# A minibinder against a MoaD/ThiS family protein

The target is a MoaD/ThiS family protein from a Thorarchaeota archaeon.

Target sequence: MSASSLGEAMSEIIRKQMIRRVIVEEAKTVAELLAELEISMDHIVLVDGKKVSSDFVLRMEDNVVVLPKIAGG

Starting binder: SVPDEILKVVEDTGDIENVVEILFQLLKAAKHMIKEGDLEEMKDYFLIFKEIGNNDEFWDRLIRIEKKQKKKSKKLLKKIKELKKEIKKFLKQ

The two are predicted to dock like this:
Amino acid sequence: MSASSLGEAMSEIIRKQMIRRVIVEEAKTVAELLAELEISMDHIVLVDGKKVSSDFVLRMEDNVVVLPKIAGG
Amino acid sequence: SVPDEILKVVEDTGDIENVVEILFQLLKAAKHMIKEGDLEEMKDYFLIFKEIGNNDEFWDRLIRIEKKQKKKSKKLLKKIKELKKEIKKFLKQ
Repeated sequence: MSASSLGEAMSEIIRKQMIRRVIVEEAKTVAELLAELEISMDHIVLVDGKKVSSDFVLRMEDNVVVLPKIAGG
Repeated sequence: SVPDEILKVVEDTGDIENVVEILFQLLKAAKHMIKEGDLEEMKDYFLIFKEIGNNDEFWDRLIRIEKKQKKKSKKLLKKIKELKKEIKKFLKQ
């Protein structure tokens, strides 16, 4: 991805607040959370700053952040 | 450019704290991707940080904008300086 396209992507992410902290009310997988939020699998989910897979089980005490993948092209 | 687009958002919204938090979160993701060997996914994150990390004008302008706020935050100024330091450290790896 060119530097110009990356700048535009960053502007959109910031302006639209596409990075969100999420509170999980009951144990569920990452896939289940994303489906509930109507978010595609083109997102990265962090638990306490660590990327987790779609089958990882999230719990209420987890510090969950959802951010979009910055895709080339 | 990445620095120019970020500065424009800061000037338009006045919300430096949001931008700083987003960059911290992206850096955490990038560090984790290196650890897991997800190099293809990490490439765009690295390019973003490369564009801003050694751009002293970008950091100086962020600091100046925060210092001109009527309710400037010493905590936020510390976070901006910490973020710059962490990004430059990441790029040296």

All structures and binding changes here are computed, not measured, and reflect how a structure prediction model rates each variant's interface.

## The binder helices that face the target

Round 1 gives the binder valine in place of Ile22 and tyrosine in place of Glu41. This variant is predicted to bind about as well as the starting design, which remains the baseline. On helix 2, the smaller valine keeps isoleucine's packing against target Ile14 and Ile19. On helix 3, tyrosine gives up the salt bridge to target Lys51, but still touches target Lys69 and reaches Ala71. Binder Asn18 also gains a hydrogen bond to the backbone of target Ile14, so gains may offset losses.

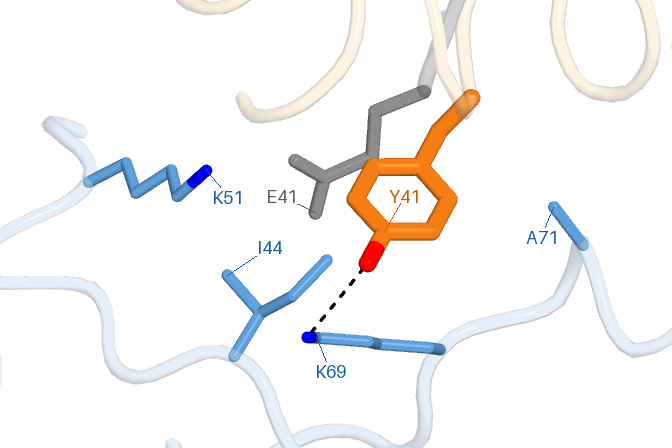
Tyrosine (orange) in place of binder Glu41 (gray), with target Ile44, Lys51, Lys69 and Ala71 (blue). These views use one predicted model apiece and draw its polar contacts as dashes; a bond that most other predictions lack is treated as absent in the text.

Round 2 puts arginine in place of both Glu5 and Tyr45. The variant is expected to associate less readily than the baseline. Originally, Glu5 rests against target Gly7 and Tyr45 against target Ile70. The model cannot place the variant reliably, so its contacts are unknown. A charge may be unwelcome beside the nonpolar isoleucine, but either mutation could be responsible.

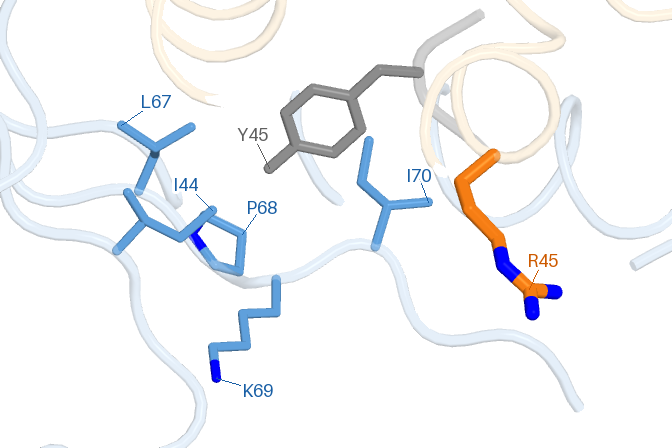
Arginine in place of binder Tyr45, overlaid on the baseline pose, with target Ile44, Leu67 and Ile70.

Round 3 tries arginine in place of Gln25 and serine in place of Ala29. The prediction classes the pair as affinity-reducing. These helix 2 positions lie against the target's strands, Gln25 on target Val65 and Ala29 on target Leu46. No dependable complex emerges, plausibly because a charge and a hydroxyl are costly to bury against hydrocarbon.

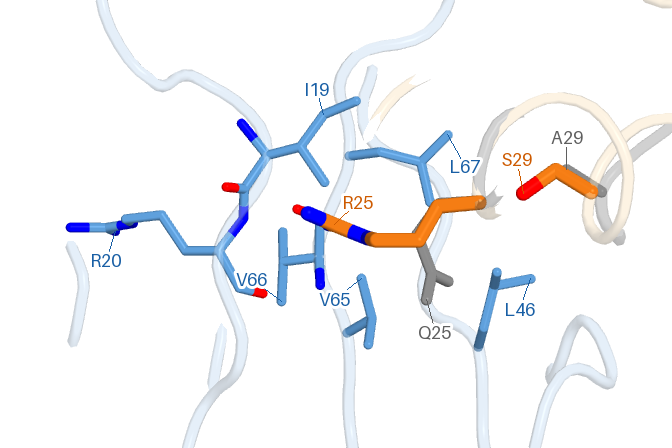
Arginine and serine in place of binder Gln25 and Ala29, overlaid on the baseline pose, with target Arg20, Leu46 and Val65.

Round 4, with tryptophan in place of Val2 and methionine in place of Glu41, gives a weaker predicted binder than the baseline. Its docking is uncertain. Tryptophan may be too bulky where Val2 meets target Leu6 and Gly7, and methionine cannot form a salt bridge with target Lys51. Round 1 tolerates losing that bridge, however, so its loss is an incomplete explanation.

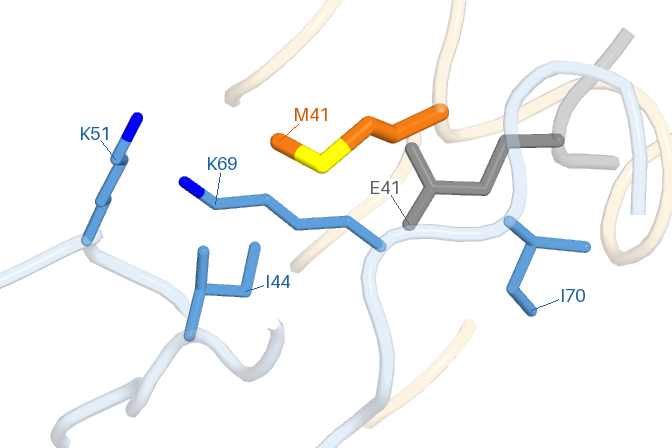
Methionine in place of binder Glu41, with target Ile44, Lys51 and Lys69.

Round 5 combines threonine in place of Asn18 with arginine in place of Tyr45. The modelled variant associates less readily than the baseline, and its position on the target is unresolved. Asn18 only grazes target Ile14 beforehand, whereas Tyr45 leans on target Ile70. Together with round 2, this casts suspicion on Arg45, although neither round isolates it.

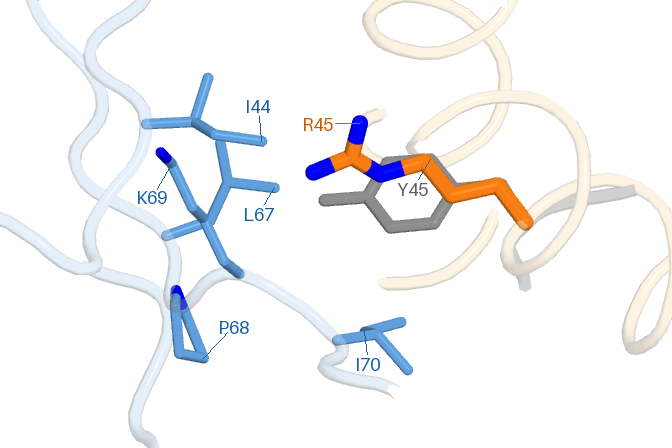
Arginine in place of binder Tyr45, superimposed on the baseline pose, with target Leu67, Lys69 and Ile70.

Round 6 places glutamate in place of Lys35. The mutation is computed to be affinity-neutral. Neither side chain holds a steady contact with the target. Nearby, binder Asp38 loses its salt bridge to target Lys51, which suggests that this pairing is dispensable in the current baseline.

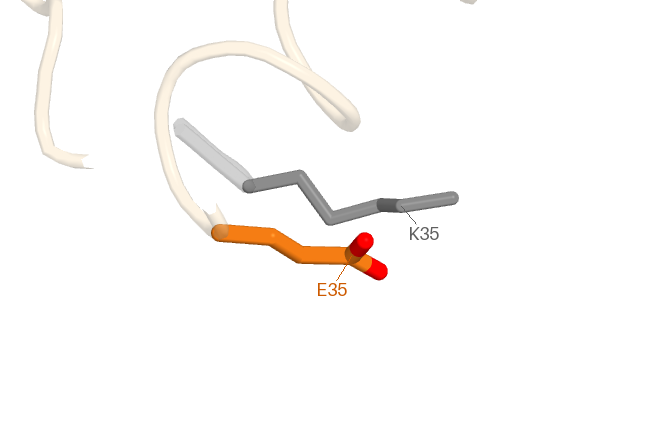
Glutamate in place of binder Lys35, with no target residue close enough to draw.

Round 7 brings alanine in place of Ile6 and lysine in place of Ile22. The result is predicted to be a weaker binder than the baseline. Ile6 only brushes target Ile14, but Ile22 sits against both target Ile14 and Ile19. The variant has no trustworthy pose. Since valine is tolerated at position 22, a reasonable inference is that this patch accepts a smaller hydrophobic group more easily than a charge.

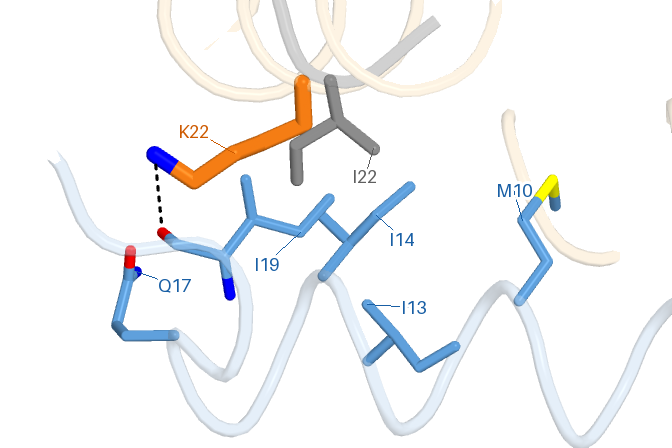
Lysine in place of binder Ile22, with target Met10, Ile14 and Ile19.

## Helix 3 and the edges of the interface

Round 8 introduces alanine in place of Lys8 and valine in place of Asp44. The variant is expected to associate about as readily as the baseline. Position 8 skims target Arg15 either way. Valine keeps aspartate's contact with target Ile70, but loses the packing on target Leu6 and the hydrogen bond to the backbone of target Gly72. Neither appears essential.

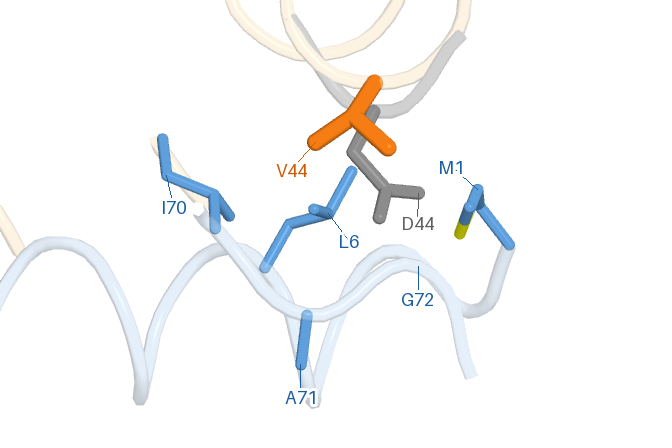
Valine in place of binder Asp44, with target Leu6, Ile70 and Gly72.

Round 9 tests lysine in place of Glu57 and arginine in place of Lys68. The predicted effect is affinity-neutral, so the starting design is still the baseline. Both positions are on helix 4 and make no lasting target contact before or after. Contacts rearrange around binder Ala29, His32 and Glu41 without evident benefit.

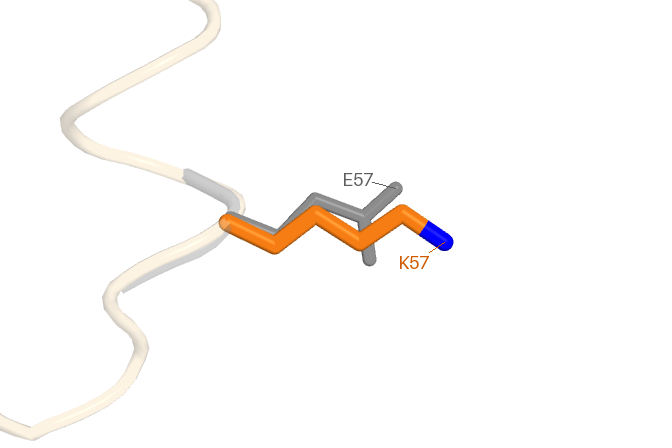
Lysine in place of binder Glu57, with the old binder overlaid on the new pose and no target residue in range.

Round 10 puts aspartate in place of Glu41 and proline in place of Asp44. This variant is a stronger predicted binder and becomes the baseline. The shorter Asp41 keeps the salt bridge to target Lys51 and the contact with Lys69, and adds packing against target Ile44. Proline, like valine before it, retains only target Ile70. Elsewhere, binder Tyr45 reaches target Ile13, while binder Ala29 leaves target Leu46. A shorter acid and a more rigid backbone may seat helix 3 better, but their effects cannot be separated.

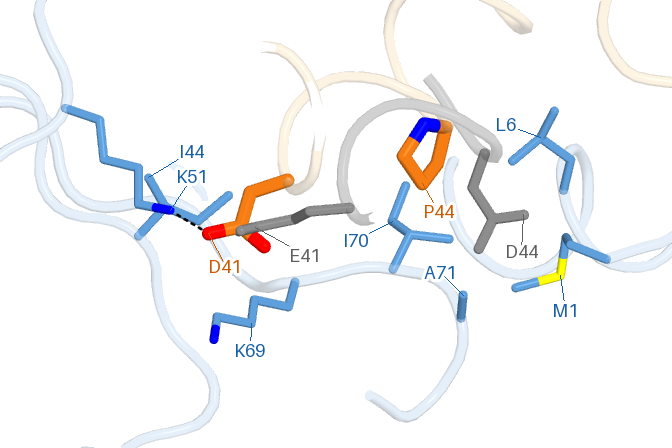
Aspartate and proline in place of binder Glu41 and Asp44, with target Ile44, Lys51, Lys69 and Ile70.

Round 11 tries glycine in place of Glu40. The variant is predicted to associate more readily than the baseline, and the mutation is carried forward. Glutamate has no stable target contact, and glycine merely grazes target Gly73. Along helix 2, binder Gln25, Lys28 and Ala29 gain packing against target Val65, Asp48 and Leu46 respectively, while binder Ile22 and Leu26 lose some of theirs. The benefit belongs to this mutation and is probably indirect, perhaps because glycine lets the helices settle differently.

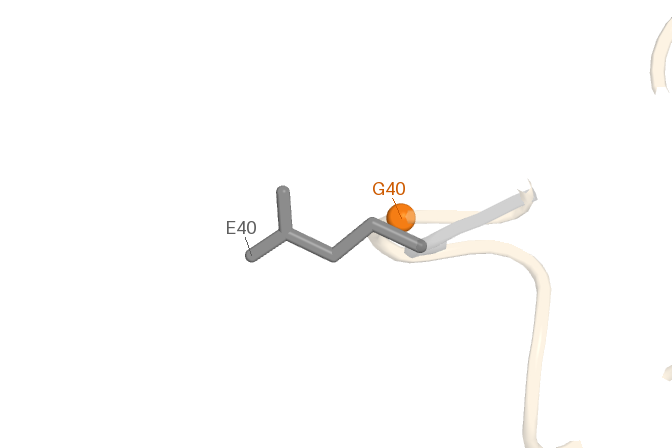
Glycine in place of binder Glu40, with no target residue near enough to show.

Round 12 has glutamate in place of Asp12. The model rates it affinity-neutral, and Asp12 stays. Both acids form a salt bridge with target Arg15, whose long, flexible side chain can presumably accommodate either length.

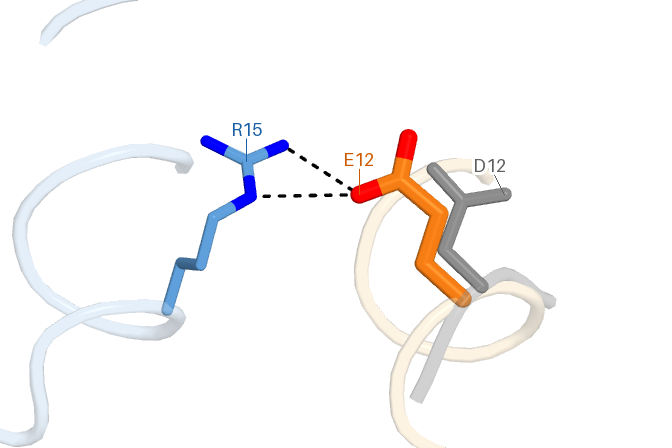
Glutamate in place of binder Asp12, with target Arg15.

Round 13 brings serine in place of Pro44 and leucine in place of Tyr45. The variant is predicted to be a far stronger binder and becomes the baseline. Beforehand, Pro44 touches target Ile70 and Gly73, while Tyr45 lies against target Met10, Ile13, Leu67 and Ile70 and hydrogen-bonds to the backbone of target Pro68. Afterwards, serine only brushes target Leu6, Met10 and Ile70, and leucine only brushes target Leu67.

These sparser contacts do not explain the gain, but the whole binder also shifts. Its Val2 leaves target Leu6 for Met10 and Ile14, and makes a backbone hydrogen bond to target Ser11. Removing the bulky ring, the rigid proline or both may allow a better overall fit. A residue rich in contacts can still be worth replacing.

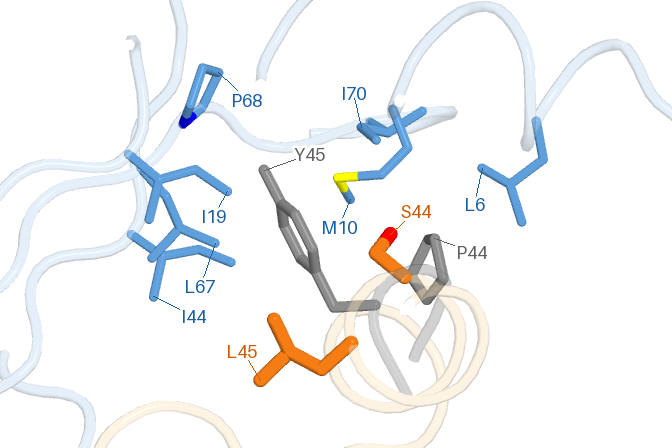
Serine and leucine in place of binder Pro44 and Tyr45, with target Leu6, Met10, Leu67 and Ile70.

## Helix 2, its adjoining loop and the flanking helices

Round 14 introduces glutamine in place of Leu26 and phenylalanine in place of Asp38. The variant is expected to associate far less readily than the baseline. Leu26 nestles against target Ile19 and Leu67, and Asp38, in the loop, pairs with target Lys51. The model finds no convincing arrangement for the variant. A polar amide on the hydrophobic patch is a likely problem, especially as round 6 loses the Asp38 bridge harmlessly, though in an earlier pose.

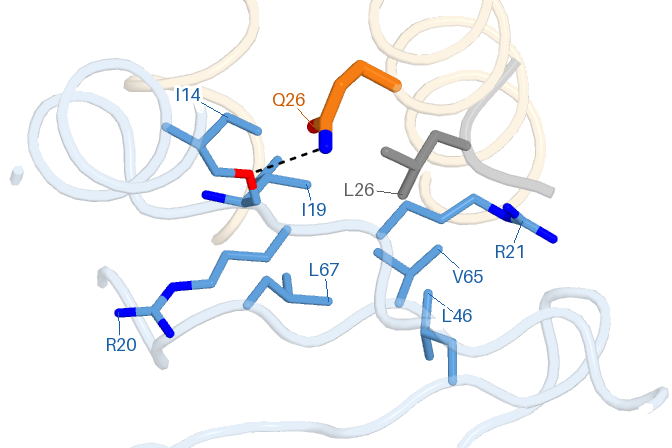
Glutamine in place of binder Leu26, with target Ile19, Val65 and Leu67.

Round 15 pairs asparagine in place of His32 with tyrosine in place of Leu45. The prediction is strongly affinity-reducing. Histidine lightly touches target Gly49 and Lys50, and asparagine rests on that glycine. Tyrosine recovers its packing on target Ile13, Leu67 and Ile70 and its hydrogen bond to the target's Pro68 backbone. The pose shifts, returning binder Val2 to target Leu6 and Gly7. This reversal suggests that tyrosine holds the binder in the less favorable position, although asparagine may contribute.

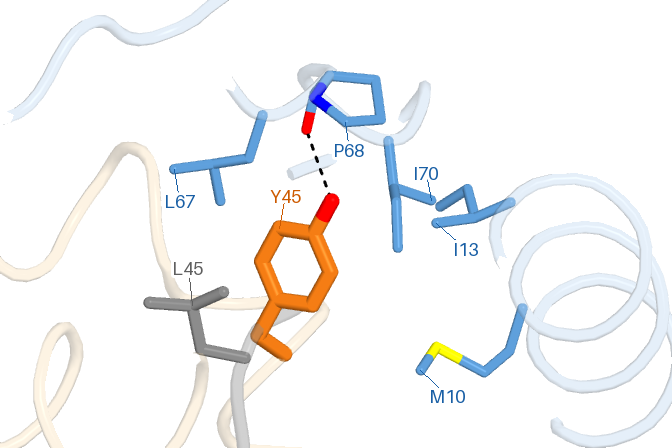
Tyrosine in place of binder Leu45, with target Ile13, Leu67, Pro68 and Ile70.

Round 16, with phenylalanine in place of Glu21 and proline in place of Asp38, gives a far weaker modelled binder than the baseline. Glu21 lies against target Arg21, whereas phenylalanine meets target Ile19 and Val65 in a different binding pose. Proline loses the bridge to target Lys51 and finds no steady substitute. The ring may draw the binder out of position, or proline may reshape the loop.

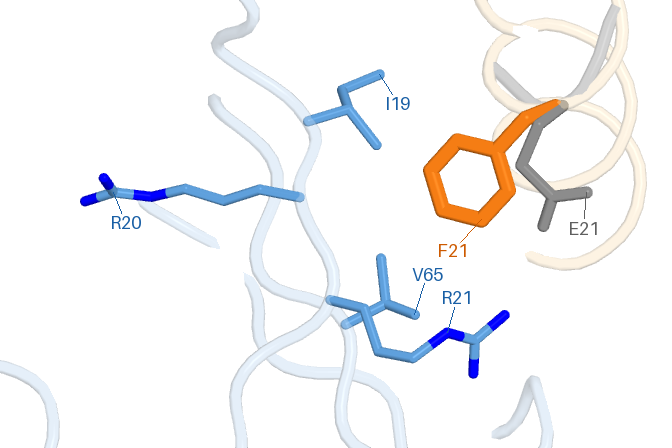
Phenylalanine in place of binder Glu21, with the old binder overlaid on the new pose beside target Ile19, Arg21 and Val65.

Round 17 tests aspartate in place of Met33 and tyrosine in place of Ile48. The variant is predicted to associate far less readily than the baseline. Met33 skims target Ile44, Leu46 and Lys51, and Ile48 presses on target Met10. With no reliable structure for the variant, a charge near hydrophobic strands and an oversized ring beside that methionine both remain possible causes.

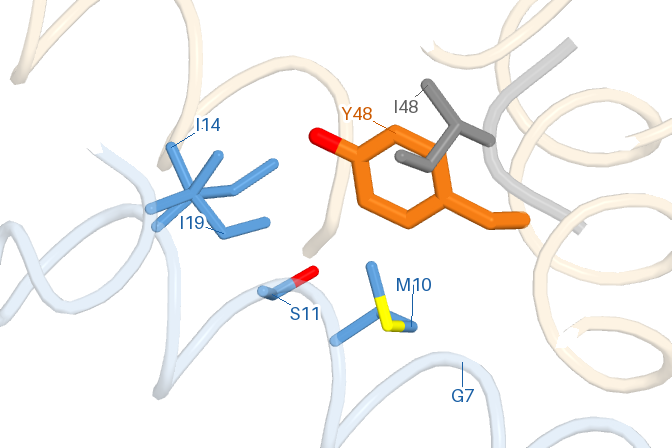
Tyrosine in place of binder Ile48, with target Gly7, Met10 and Ile14.

Round 18 puts isoleucine in place of Leu26 and leucine in place of Ala29. The pair is computed to be strongly affinity-reducing, and the new pose is uncertain. In the baseline, Ala29 fits against target Leu46 and Gly49, close enough for a backbone-to-backbone hydrogen bond with the glycine. Leucine probably needs more room than this allows. Isoleucine's different branching could also disturb the packing on target Ile19 and Leu67.

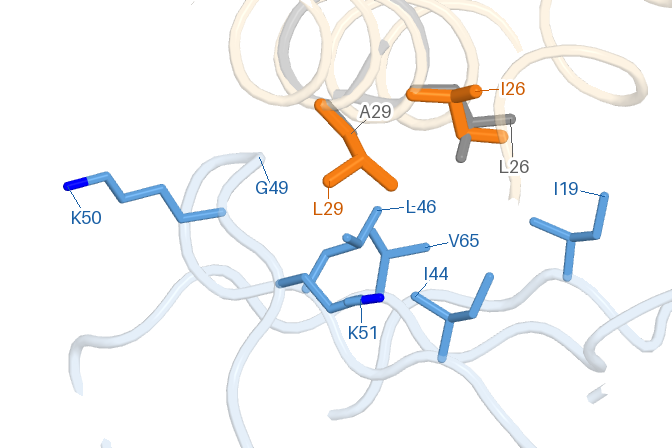
Isoleucine and leucine in place of binder Leu26 and Ala29, overlaid on the baseline pose, with target Ile19, Leu46 and Gly49.

Round 19 tries arginine in place of Glu5 and tyrosine in place of Asp41. The variant is predicted to be a far weaker binder than the baseline. Arginine keeps the packing on target Ser11, Ile14 and Arg15, but turns the salt bridge with Arg15 into a meeting of like charges. Tyrosine trades the bridge to target Lys51 for packing along target Leu67 to Ile70 and a hydrogen bond to the backbone of Pro68. Binder Val2 also loses its hold on target Met10 and Ser11. Because round 1 tolerates Tyr41, repulsion is the likelier cause, though the pose has since changed.

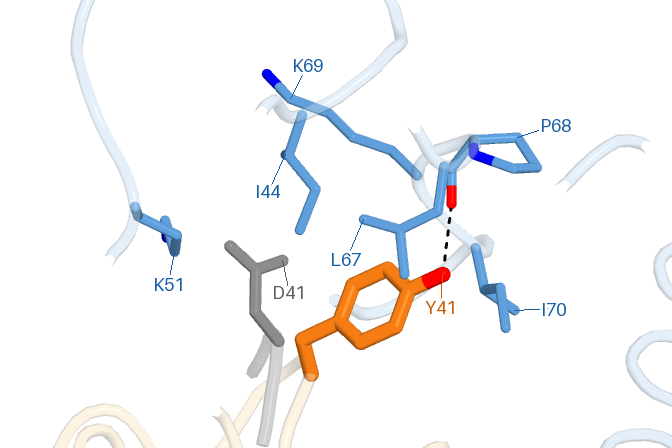
Tyrosine in place of binder Asp41, with target Ile44, Lys51, Leu67, Pro68 and Ile70.

## The interface as a whole

The best design comes from round 13, with glycine in place of Glu40, aspartate in place of Glu41, serine in place of Asp44 and leucine in place of Tyr45. It is predicted to bind far better than the starting design, and its interface is modelled with confidence.

Final binder: SVPDEILKVVEDTGDIENVVEILFQLLKAAKHMIKEGDLGDMKSLFLIFKEIGNNDEFWDRLIRIEKKQKKKSKKLLKKIKELKKEIKKFLKQ

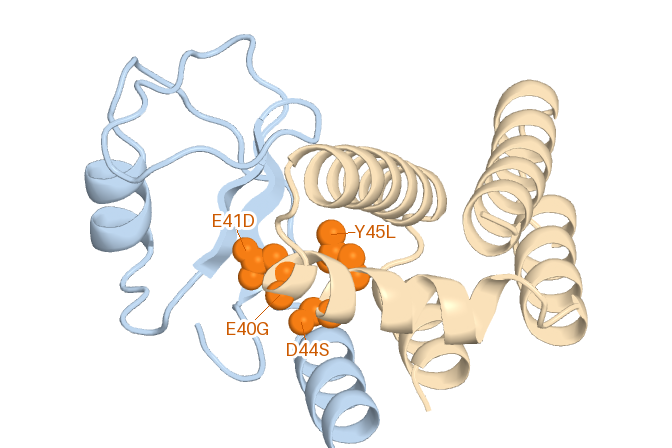
The final complex, with the target pale blue, the binder pale orange and the side chains that differ from the start as orange spheres.

The predictions favor aliphatic side chains over the target's hydrophobic surface. Binder Val2, Ile6, Val9, Leu47 and Ile48 cover the target helix around Met10 and Ile14, while binder Ile22 and Leu26 cover target Ile19 and Leu67. A small, nonpolar Ala29 brings helix 2 close to target Leu46 and Gly49, where binder Gln25 and Lys28 hydrogen-bond to the target's backbone. Acids complement the target's basic residues, with binder Glu5 facing target Arg15, and binder Asp38 and Asp41 facing target Lys51. On helix 3, the predictions favor smaller residues at positions 40, 41, 44 and 45, apparently for the overall fit they permit.

Most mutations come in pairs, so the cautions are inferences. The predictions argue against a positive charge at binder position 5, charged or polar groups at 22 and 26, anything larger than alanine at 29, and tyrosine or arginine at 45. For this target, how a side chain lets the whole binder sit appears to matter more than how many contacts it makes itself.